The target, a hemerythrin-like metal-binding domain-containing protein from Pseudomonadota: MSTELFTWSDDFSVGIQEIDEQHKVLVGLLNQLHEAIRDHQGSATSREILDRLADYTRTHFTVEESLMRVTNYPDFPGHKAQHEELIRQIRELQEKLDTGKAAISFELLHFLKVWLTKHISETDKRFGSHFLGVPLAADWSPEVEAAMNSKKAWWRFW

The starting design, a 78-residue minibinder: DEEERREEIFIDLFAQLFNLLVELIRSKDPEERKEYIEEIREVQEQLEYMVEDNERLKEIFKTLIRIVSRLIERAINQ

Predicted complex (target, then binder):
């Protein structure tokens, strides 16, 4: 029997390898926060994990939003609004933690799990389908094709 | 917040870089390609400056390059 709050399954894949990897990092941080609360590891430990979760969430959202801009995703405003709302809620919580007006709890864990599950399964999957269907120019020169297959040359220093 | 504003500027510059790359790839005119290369160099320098002392933006930039490269590889094979 799993003791994890959130068990990753391939059903959560959105079709973009690096995004799936980021989702797994977020799931891992959520499970670490769950363990810290369950095992009474102390408020300092739980706060550190929450701060890492918040920081990584911003990194992940910036990657997604950049891809939406690059691929002209039609529902970018709606998707970004969901991102902004979560960031706002986490920031409010962090401020309350700083002033002793809140504590990290299982209720917070439940909120984050439900939010992440729904966002990945619905909103991120819709973007993943858009991204995988983006048509690019098919008339590539051999020089460009070779540069795109090079490990580092053309986007590192041109 | 200053970091949020910096991230938004980064996103705009990255989208600009990608669009310039697509235009360079499509261009058949040598003088047009030369102009695109100069614009790409300018945007790339701005991006490199933005990420130099920012580990979060460095991670974001590396991740985006990997993803975009895979997108283009997939398009070539279609």
């Amino acid at each position: 029997m799993s003791t994890e709050l959130f068990t990753w399954s391939d059903d959560f894949s959105v079709g973009i390898q690096e995004i799936d990897e980021q989702h797994k990092v977020l799931v891992g941080l959520l499970n670490q926060l769950h363990e810290a609360i369950r095992d009474h590891q102390g408020s300092a430990t739980s706060r550190e994990i929450l701060d890492r979760l918040a920081d990584y969430t911003r990194t992940h959202f910036t990657v997604e939003e950049s891809l939406m801009r690059v691929t002209n995703y039609p529902d970018f405003p709606g998707h970004k609004a969901q991102h902004e709302e979560l960031i706002r809620q986490i920031r409010e919580l962090q401020e309350k933690l700083d002033t002793g007006k809140a504590a990290i709890s299982f209720e917070l864990l439940h909120f984050l799990k439900v939010w992440l599950t729904k966002h990945i399964s619905e909103t991120d999957k819709r973007f993943g389908s858009h991204f995988l269907g983006v048509p690019l120019a098919a008339d590539w020169s051999p020089e460009v094709e070779a540069a795109m297959n090079s490990k580092k040359a053309w986007w590192r220093f041109w | 917040d200053e970091e949020e504003r910096r991230e938004e500027i980064f996103i705009d510059l990255f989208a600009q870089l990608f669009n310039l790359l697509v235009e360079l790839i499509r261009s058949k005119d040598p003088e047009e390609r030369k102009e695109y290369i100069e614009e790409i160099r300018e945007v790339q320098e701005q991006l490199e400056y933005m990420v130099e002392d920012n580990e979060r933006l460095k991670e974001i930039f590396k991740t985006l390059i990997r993803i975009v490269s895979r997108l283009i590889e997939r398009a070539i094979n279609q």

The site centered on a helical face of the target, where Val63, Leu67, Val70 and Phe131 offered a nonpolar surface, with charged Glu18, Asp55, Arg58 and Arg69 nearby. It extended to the target's Leu136, Met148 and several loop tryptophans. The binder engaged it mainly through helices 1 and 3.

Every structure and binding effect here was computed, not measured. Each variant was built on the best design so far, and its mutations were kept only if it came out ahead.

The first variant changed the binder's glutamate 3 to phenylalanine and leucine 64 to tyrosine. Glu3, in helix 1, had grazed target Arg58, while Leu64, in helix 3, lay against target Val63, Ser66 and Leu67. This binder was predicted to stick far worse than the starting design. Phe3 still only grazed the target, and Tyr64 hydrogen-bonded to target Ser66 but lost Leu67. The ring may have been too bulky for that spot.

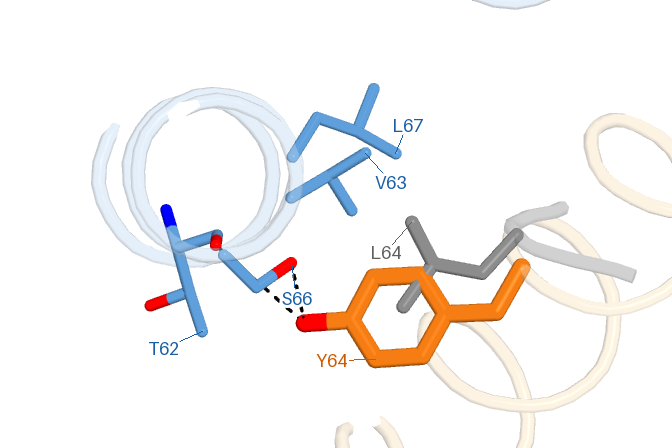
Binder leucine 64 (gray) to tyrosine (orange), with target Thr62, Val63, Ser66 and Leu67 in blue. Only one of the repeated predictions is pictured each time, with dashes for its possible hydrogen bonds; some don't hold up in repeat predictions, and the text doesn't count them.

Next came glutamate 7 to tyrosine and isoleucine 60 to glutamine. Binder Glu7 had formed a salt bridge with target Arg58 and a hydrogen bond with Thr62; Ile60, in helix 3, covered target Thr59, Thr62 and Val63. The mutations rendered the binder less potent in predicted binding. The pose shifted, Tyr7 hydrogen-bonded to target Ser66, and Gln60 kept the same neighbors. Losing the salt bridge or putting an amide against valine could have been responsible.

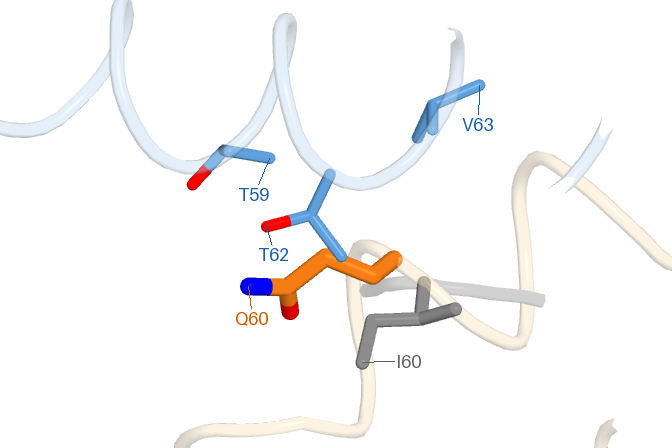
Isoleucine 60 to glutamine near target Thr59, Thr62 and Val63, with the old binder overlaid on the new pose.

In helix 3, arginine 66 to lysine was paired with leucine 71 to lysine. The arginine had brushed target Glu18, and the leucine rested on target Phe131 and Leu136. Modeling suggested that the binder retained its affinity. Lys66 settled against target Glu18. Lys71 kept leucine's partners and hydrogen-bonded to the target backbone at Phe131 and Val134, so its carbon chain probably stood in for leucine while its charged tip found polar company.

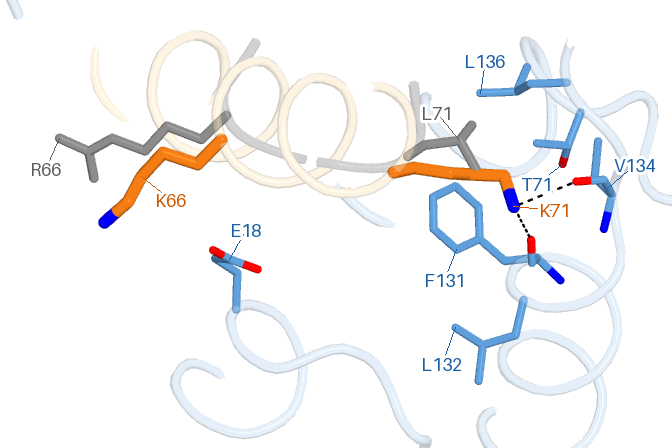
Leucine 71 to lysine and arginine 66 to lysine, with target Glu18, Phe131, Val134 and Leu136.

One variant touched each helix: phenylalanine 14 to isoleucine, glutamine 44 to glutamate and isoleucine 60 to alanine. These had respectively contacted target Val70, skimmed the target's tail, and covered its Thr59, Thr62 and Val63. It seemed that the mutations left predicted affinity about where it was. Ile14 met target Ser66, Glu44 met target Trp154, and Ala60 kept only target Thr62, which binder Phe10 also reached. New contacts may have offset lost ones.

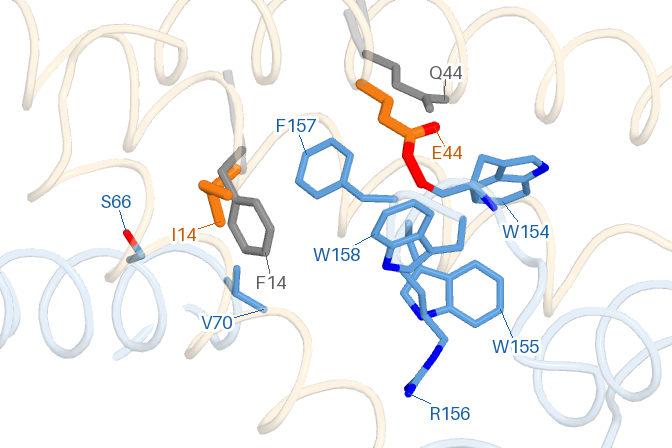
Glutamine 44 to glutamate and phenylalanine 14 to isoleucine, with target Ser66, Val70 and Trp154 through Trp158.

Isoleucine 25 to tyrosine came with isoleucine 67 to asparagine. In helix 1, Ile25 had touched target Trp140 and Val144; in helix 3, Ile67 nestled among target Ile16, Glu18, Ile19, Leu67 and Phe131. The change hurt predicted binding badly. The binder shifted, with Tyr25 keeping only target Val144 and Asn67 only target Glu18, to which it hydrogen-bonded. A small polar amide was probably a poor match for that largely greasy pocket.

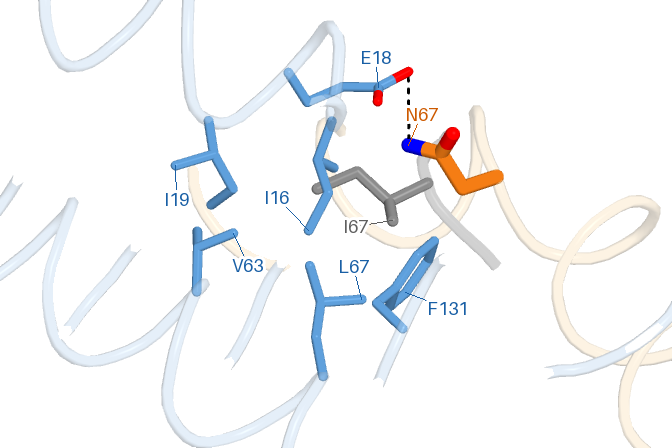
Isoleucine 67 to asparagine among target Ile16, Glu18, Ile19, Leu67 and Phe131.

The next change was aspartate 12 to glutamate plus serine 69 to glutamate. Binder Asp12 had formed a salt bridge with target Arg69, and binder Ser69 had hardly reached target Met148. The computed hold was neither tighter nor looser. Glu12 preserved the bridge, suggesting that either acid could serve, while binder Glu69 gained a hydrogen bond to target Trp155 without evident benefit.

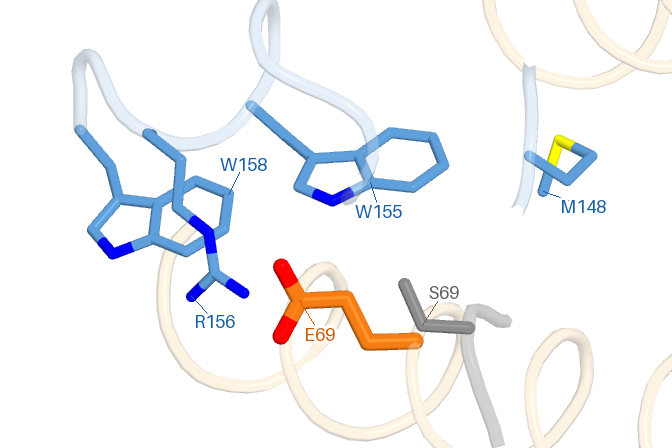
Serine 69 to glutamate beside target Met148 and Trp155.

Still on the starting design, a variant combined glutamate 3 to lysine, isoleucine 40 to threonine and leucine 64 to tyrosine. Glu3 had grazed target Arg58, Ile40 in helix 2 touched target Trp158, and Leu64 sat on target Val63, Ser66 and Leu67. This binder was predicted to stick far worse. Lys3 and Thr40 made no lasting contact, and Tyr64 lost target Val63. Tyrosine's bulk was again a suspect, though both variants carrying it also replaced Glu3.

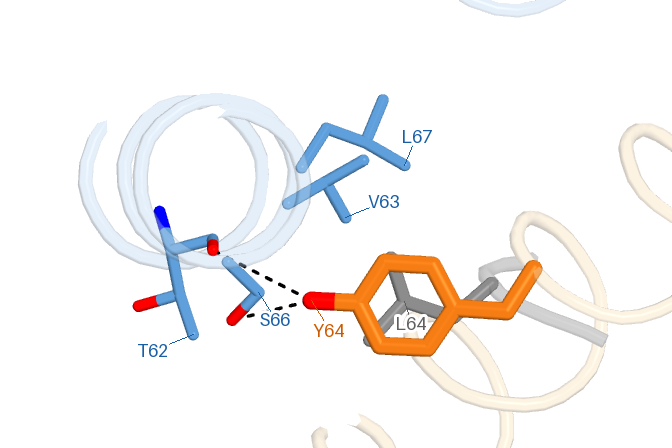
Leucine 64 to tyrosine beside target Val63, Ser66 and Leu67.

Helix 3 then received arginine 56 to lysine, leucine 64 to isoleucine and isoleucine 76 to asparagine. On the target, the arginine had paired with Asp55 close to Arg58, the leucine touched Val63, Ser66 and Leu67, and the isoleucine touched Trp140 and Glu145. The modeled binder was neither more nor less potent. In a shifted pose, Lys56 kept the salt bridge, Ile64 retained target Val63 and Ser66, and Asn76 largely let go. The packing at binder position 76 appeared dispensable.

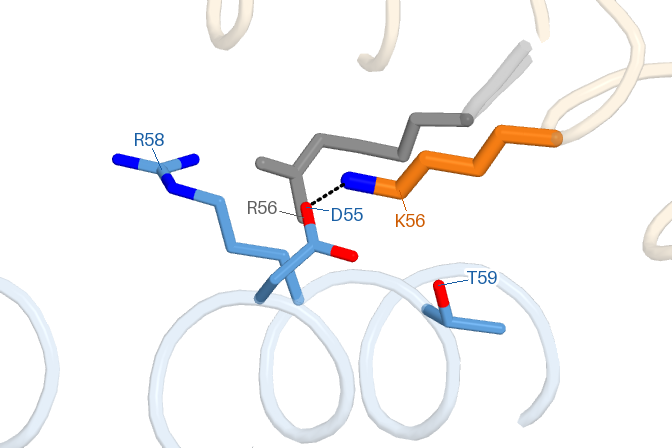
Arginine 56 to lysine with target Asp55, Arg58 and Thr59.

Phenylalanine 14 to leucine, isoleucine 60 to alanine and isoleucine 65 to leucine replaced residues that had rested on the target's Val70, the patch around its Thr62, and its Trp155, respectively. Modeling suggested that the binder lost affinity. Leu14 and Leu65 only brushed the target, and Ala60 held just target Thr62. Thinner packing in several places probably added up, since Ala60 had been tolerated in other company.

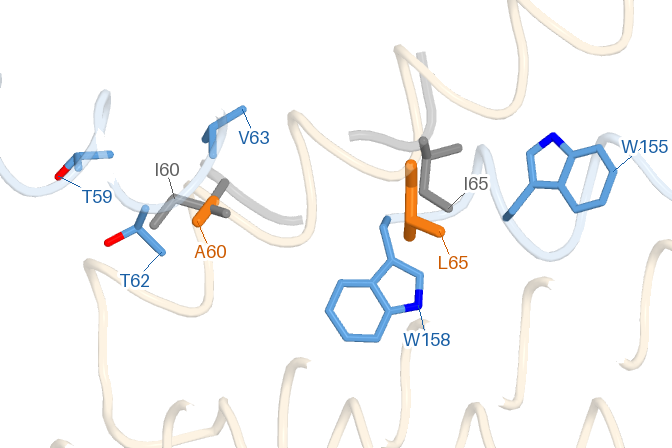
Isoleucine 60 to alanine and isoleucine 65 to leucine, with target Thr59, Thr62, Val63 and Trp155.

Arginine 56 to lysine returned alongside isoleucine 60 to tyrosine. The originals had bridged to target Asp55 and covered target Thr59, Thr62 and Val63. The pair seemed to leave predicted affinity lower. Lys56 now had no stable partner, Tyr60 lost target Thr59, and binder Glu7 lost its salt bridge. Because Lys56 had been tolerated earlier, the large ring was the likelier problem.

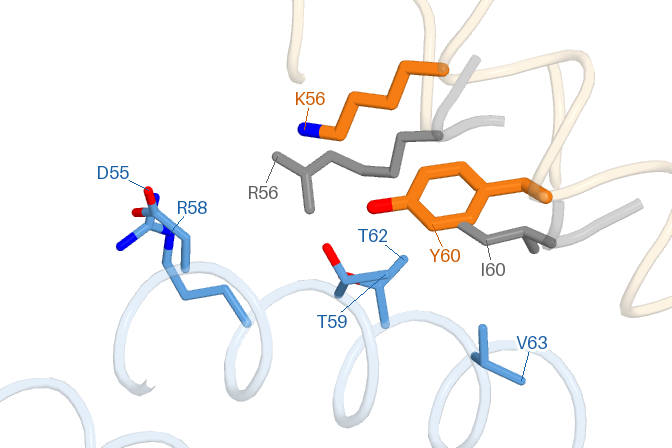
Isoleucine 60 to tyrosine and arginine 56 to lysine, near target Asp55, Arg58, Thr59, Thr62 and Val63.

Another variant carried isoleucine 11 to leucine, glutamate 48 to aspartate and isoleucine 60 to leucine. Ile11 in helix 1 had contacted target Thr62, Glu65, Ser66 and Arg69, Glu48 in helix 2 skimmed target Arg156, and Ile60 occupied its usual patch. The change was neutral for predicted binding. Leu11 made only glancing contact, Asp48 had no steady partner, and Leu60 kept target Thr62. Binder Glu8's new salt bridge to target Arg69 may have helped compensate.

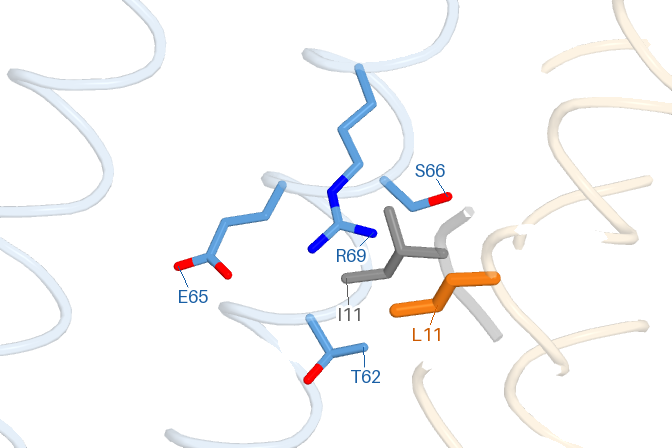
Isoleucine 11 to leucine beside target Thr62, Glu65, Ser66 and Arg69.

In helix 1, the change was glutamate 3 to leucine and phenylalanine 14 to isoleucine, replacing a faint contact with target Arg58 and a firm one with target Val70. The computed hold was much looser. The binder moved, Leu3 made no stable contact, and Ile14 scarcely reached target Ser66 and Val70. Ile14 had appeared earlier in a neutral variant, so its effect may have depended on the accompanying mutations, or Glu3 mattered more than its contacts implied.

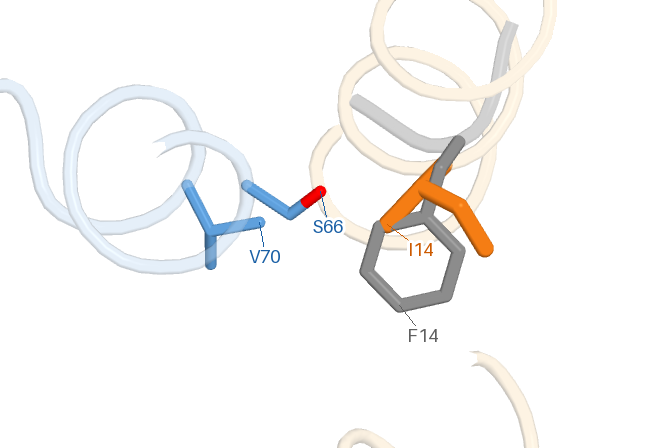
Phenylalanine 14 to isoleucine with target Ser66 and Val70.

Phenylalanine 14 to proline was tried with isoleucine 60 to methionine and leucine 71 to lysine. Their target partners had been Val70, the Thr62 patch, and Phe131 with Leu136. This binder was predicted to stick far worse than the best design so far. The pose shifted and Pro14 disengaged, although Met60 and Lys71 kept their predecessors' partners. Proline cannot donate a backbone hydrogen bond and plausibly disturbed helix 1.

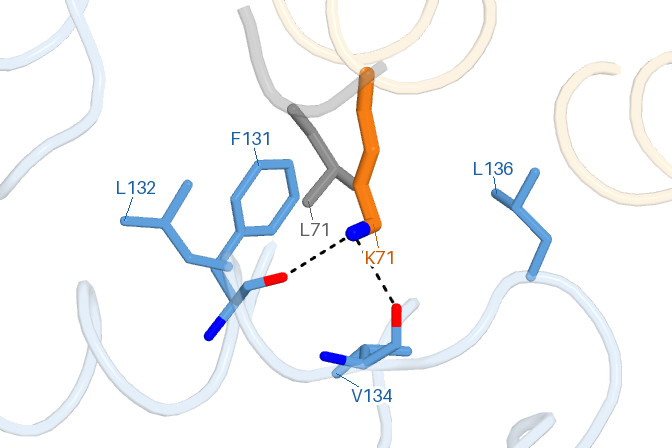
Leucine 71 to lysine near target Phe131, Val134 and Leu136, with the old binder overlaid on the new pose.

Then came phenylalanine 18 to leucine, glutamate 59 to aspartate and arginine 70 to alanine. Binder Phe18 had leaned on target Val70, binder Glu59 grazed target Tyr56 and Thr59, and binder Arg70 formed a salt bridge with target Glu18. The mutations rendered the modeled binder far less potent. The leucine still touched target Val70, but the aspartate and alanine had no regular partners. The missing salt bridge was a plausible cause, though it was never tested alone.

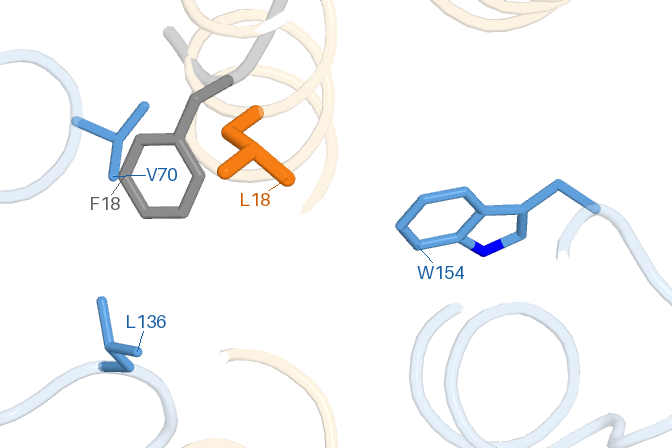
Phenylalanine 18 to leucine with target Val70, Leu136 and Trp154.

Isoleucine 67 to phenylalanine and glutamate 73 to lysine both fell in helix 3. Ile67 had filled the pocket by target Ile16 and Ile19, while Glu73 hardly met target Met148. Modeling suggested a loss of affinity. Phe67 kept target Glu18, Leu67 and Phe131 but lost both isoleucines, and Lys73 found no steady partner. The pocket apparently cared about shape as well as greasiness.

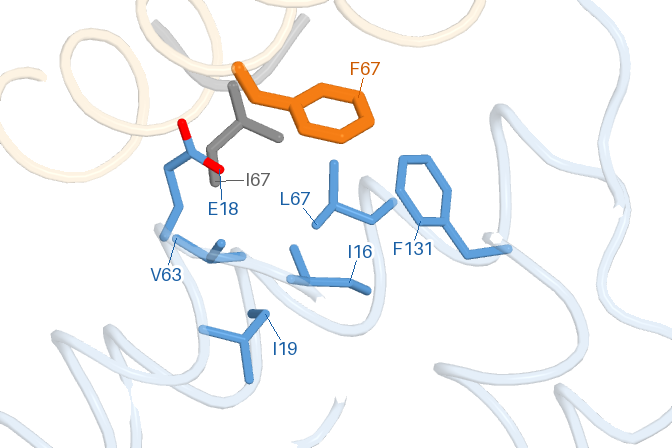
Isoleucine 67 to phenylalanine among target Ile16, Glu18, Ile19, Leu67 and Phe131.

The following variant joined phenylalanine 14 to glutamate with isoleucine 76 to leucine. Binder Phe14 had rested on target Val70, and Ile76, near the end of helix 3, touched target Trp140 and Glu145. It seemed that the pair left predicted affinity far lower. The binder shifted, Glu14 only brushed target Ser66, and Leu76 kept just target Trp140. Since position 76 had earlier tolerated asparagine, the likelier cause was trading a ring for a charge beside a nonpolar valine.

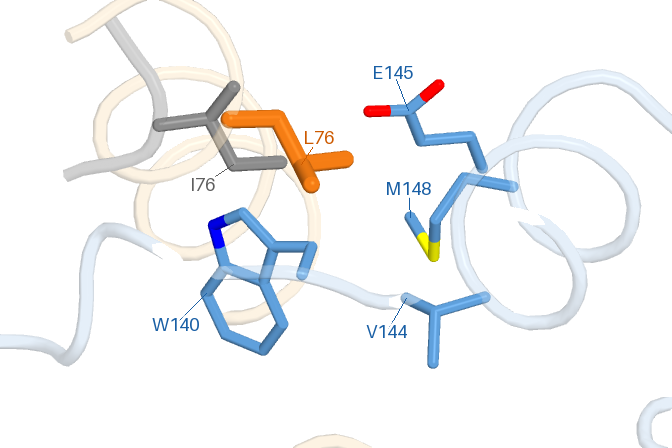
Isoleucine 76 to leucine with target Trp140, Val144, Glu145 and Met148.

Leucine 64 to valine and isoleucine 67 to leucine altered the binder residues lying against target Val63, Ser66 and Leu67 and in the adjoining pocket. The change hurt predicted binding. The valine kept the same partners, but the new leucine lost target Ile19. Even modest reshaping may have loosened the fit in this part of helix 3.

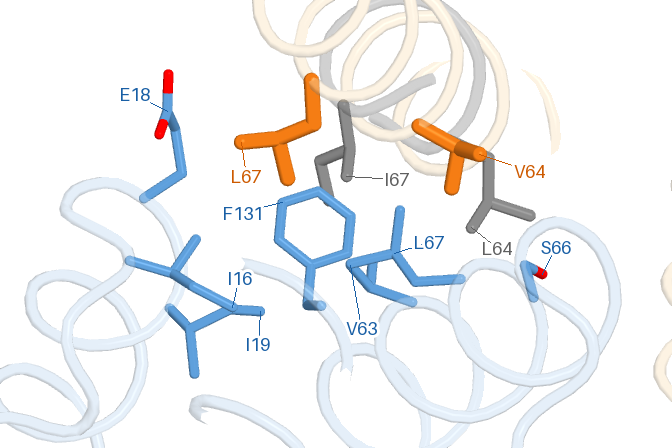
Isoleucine 67 to leucine and leucine 64 to valine, with target Ile16, Glu18, Ile19, Val63, Ser66, Leu67 and Phe131.

Phenylalanine 18 to tyrosine was paired with leucine 71 to lysine. Binder Phe18, in helix 1, had leaned on target Val70, and binder Leu71 on target Phe131 and Leu136. The computed hold was tighter, and this variant became the best design so far. Tyr18 stayed on target Val70, while Lys71 kept leucine's partners and again hydrogen-bonded to the target backbone at Phe131 and Val134. Those bonds may have helped, but they had also appeared in variants that did not improve, so the tyrosine or the combination probably mattered. The contacts did not reveal what its hydroxyl added.

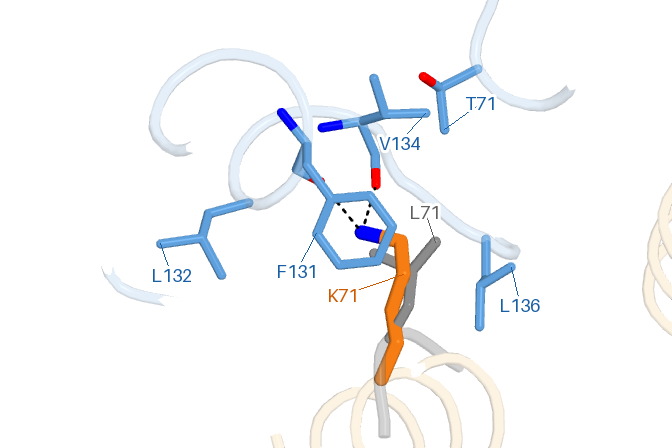
Leucine 71 to lysine with target Thr71, Phe131, Leu132, Val134 and Leu136.

With Tyr18 and Lys71 carried forward, a variant added alanine 15 to valine, glutamine 16 to leucine and isoleucine 60 to valine. In helix 1, Ala15 had grazed target Val70 and Gln16 had no regular partner; Ile60 covered target Thr59, Thr62 and Val63. This binder was predicted to stick better than the best design so far, and all three mutations were kept. In a shifted pose, Val15 lay against target Arg69 and Val70, Leu16 reached target Trp140 and Met148, and Val60 held the same patch. Binder Val22 and Ala75 also settled on target Leu136, while Ile25 let go of target Ala137 and Trp140. New nonpolar packing along helix 1 was a likely reason for the gain, though no mutation was tested alone.

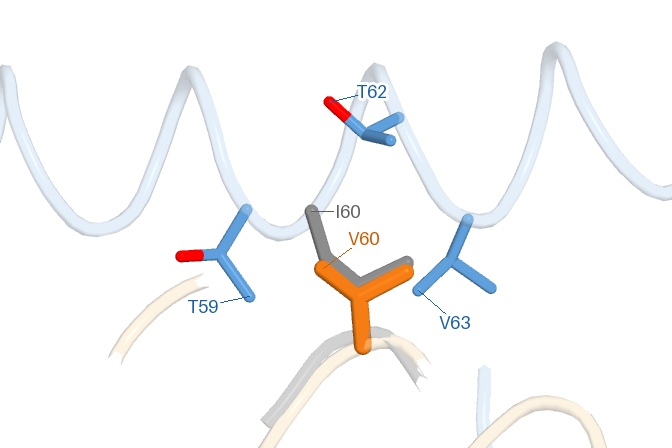
Isoleucine 60 to valine near target Thr59, Thr62 and Val63, with the old binder overlaid on the new pose.

That variant was the best overall. Carrying Val15, Leu16, Tyr18, Val60 and Lys71, it was predicted to bind far better than the starting design, with a confidently modeled interface.

The final design: DEEERREEIFIDLFVLLYNLLVELIRSKDPEERKEYIEEIREVQEQLEYMVEDNERLKEVFKTLIRIVSRKIERAINQ

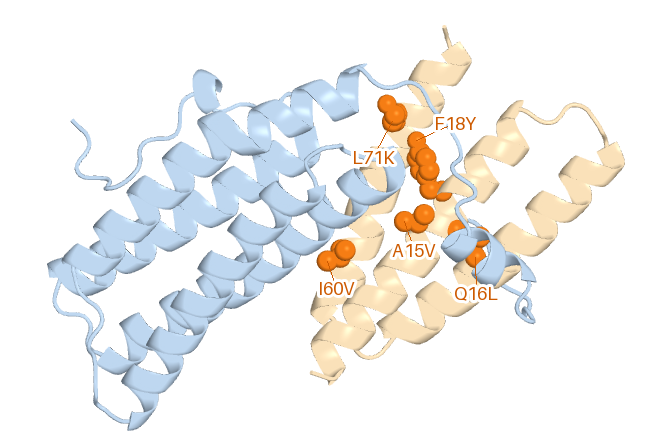
The final complex, with the target in pale blue, the binder in pale orange and the side chains that differ from the start as orange spheres.

Against this target, the predictions favored a closely fitting aliphatic stripe on binder helix 3: Val60 or a similar side chain over target Thr59, Thr62 and Val63, leucine or isoleucine at 64, and Ile67 in the pocket lined by target Ile16, Ile19, Leu67 and Phe131. Beside that stripe they favored long, positively charged side chains, with binder Arg70 pairing with target Glu18 and Lys71 reaching the target backbone at Phe131 and Val134.

On helix 1, the predictions favored aromatic rings at 14 and 18 and a valine at 15 around target Val70, along with a leucine at 16 against target Trp140 and Met148. Either acid at binder position 12 could pair with target Arg69. The choices to avoid, judging by the variants predicted to bind worse, were large rings at binder positions 60, 64 and 67, polar amides at 60 and 67, proline or glutamate at 14, and the loss of Arg70 or Glu3. Because every variant carried several mutations, each of these preferences remained an inference from combinations.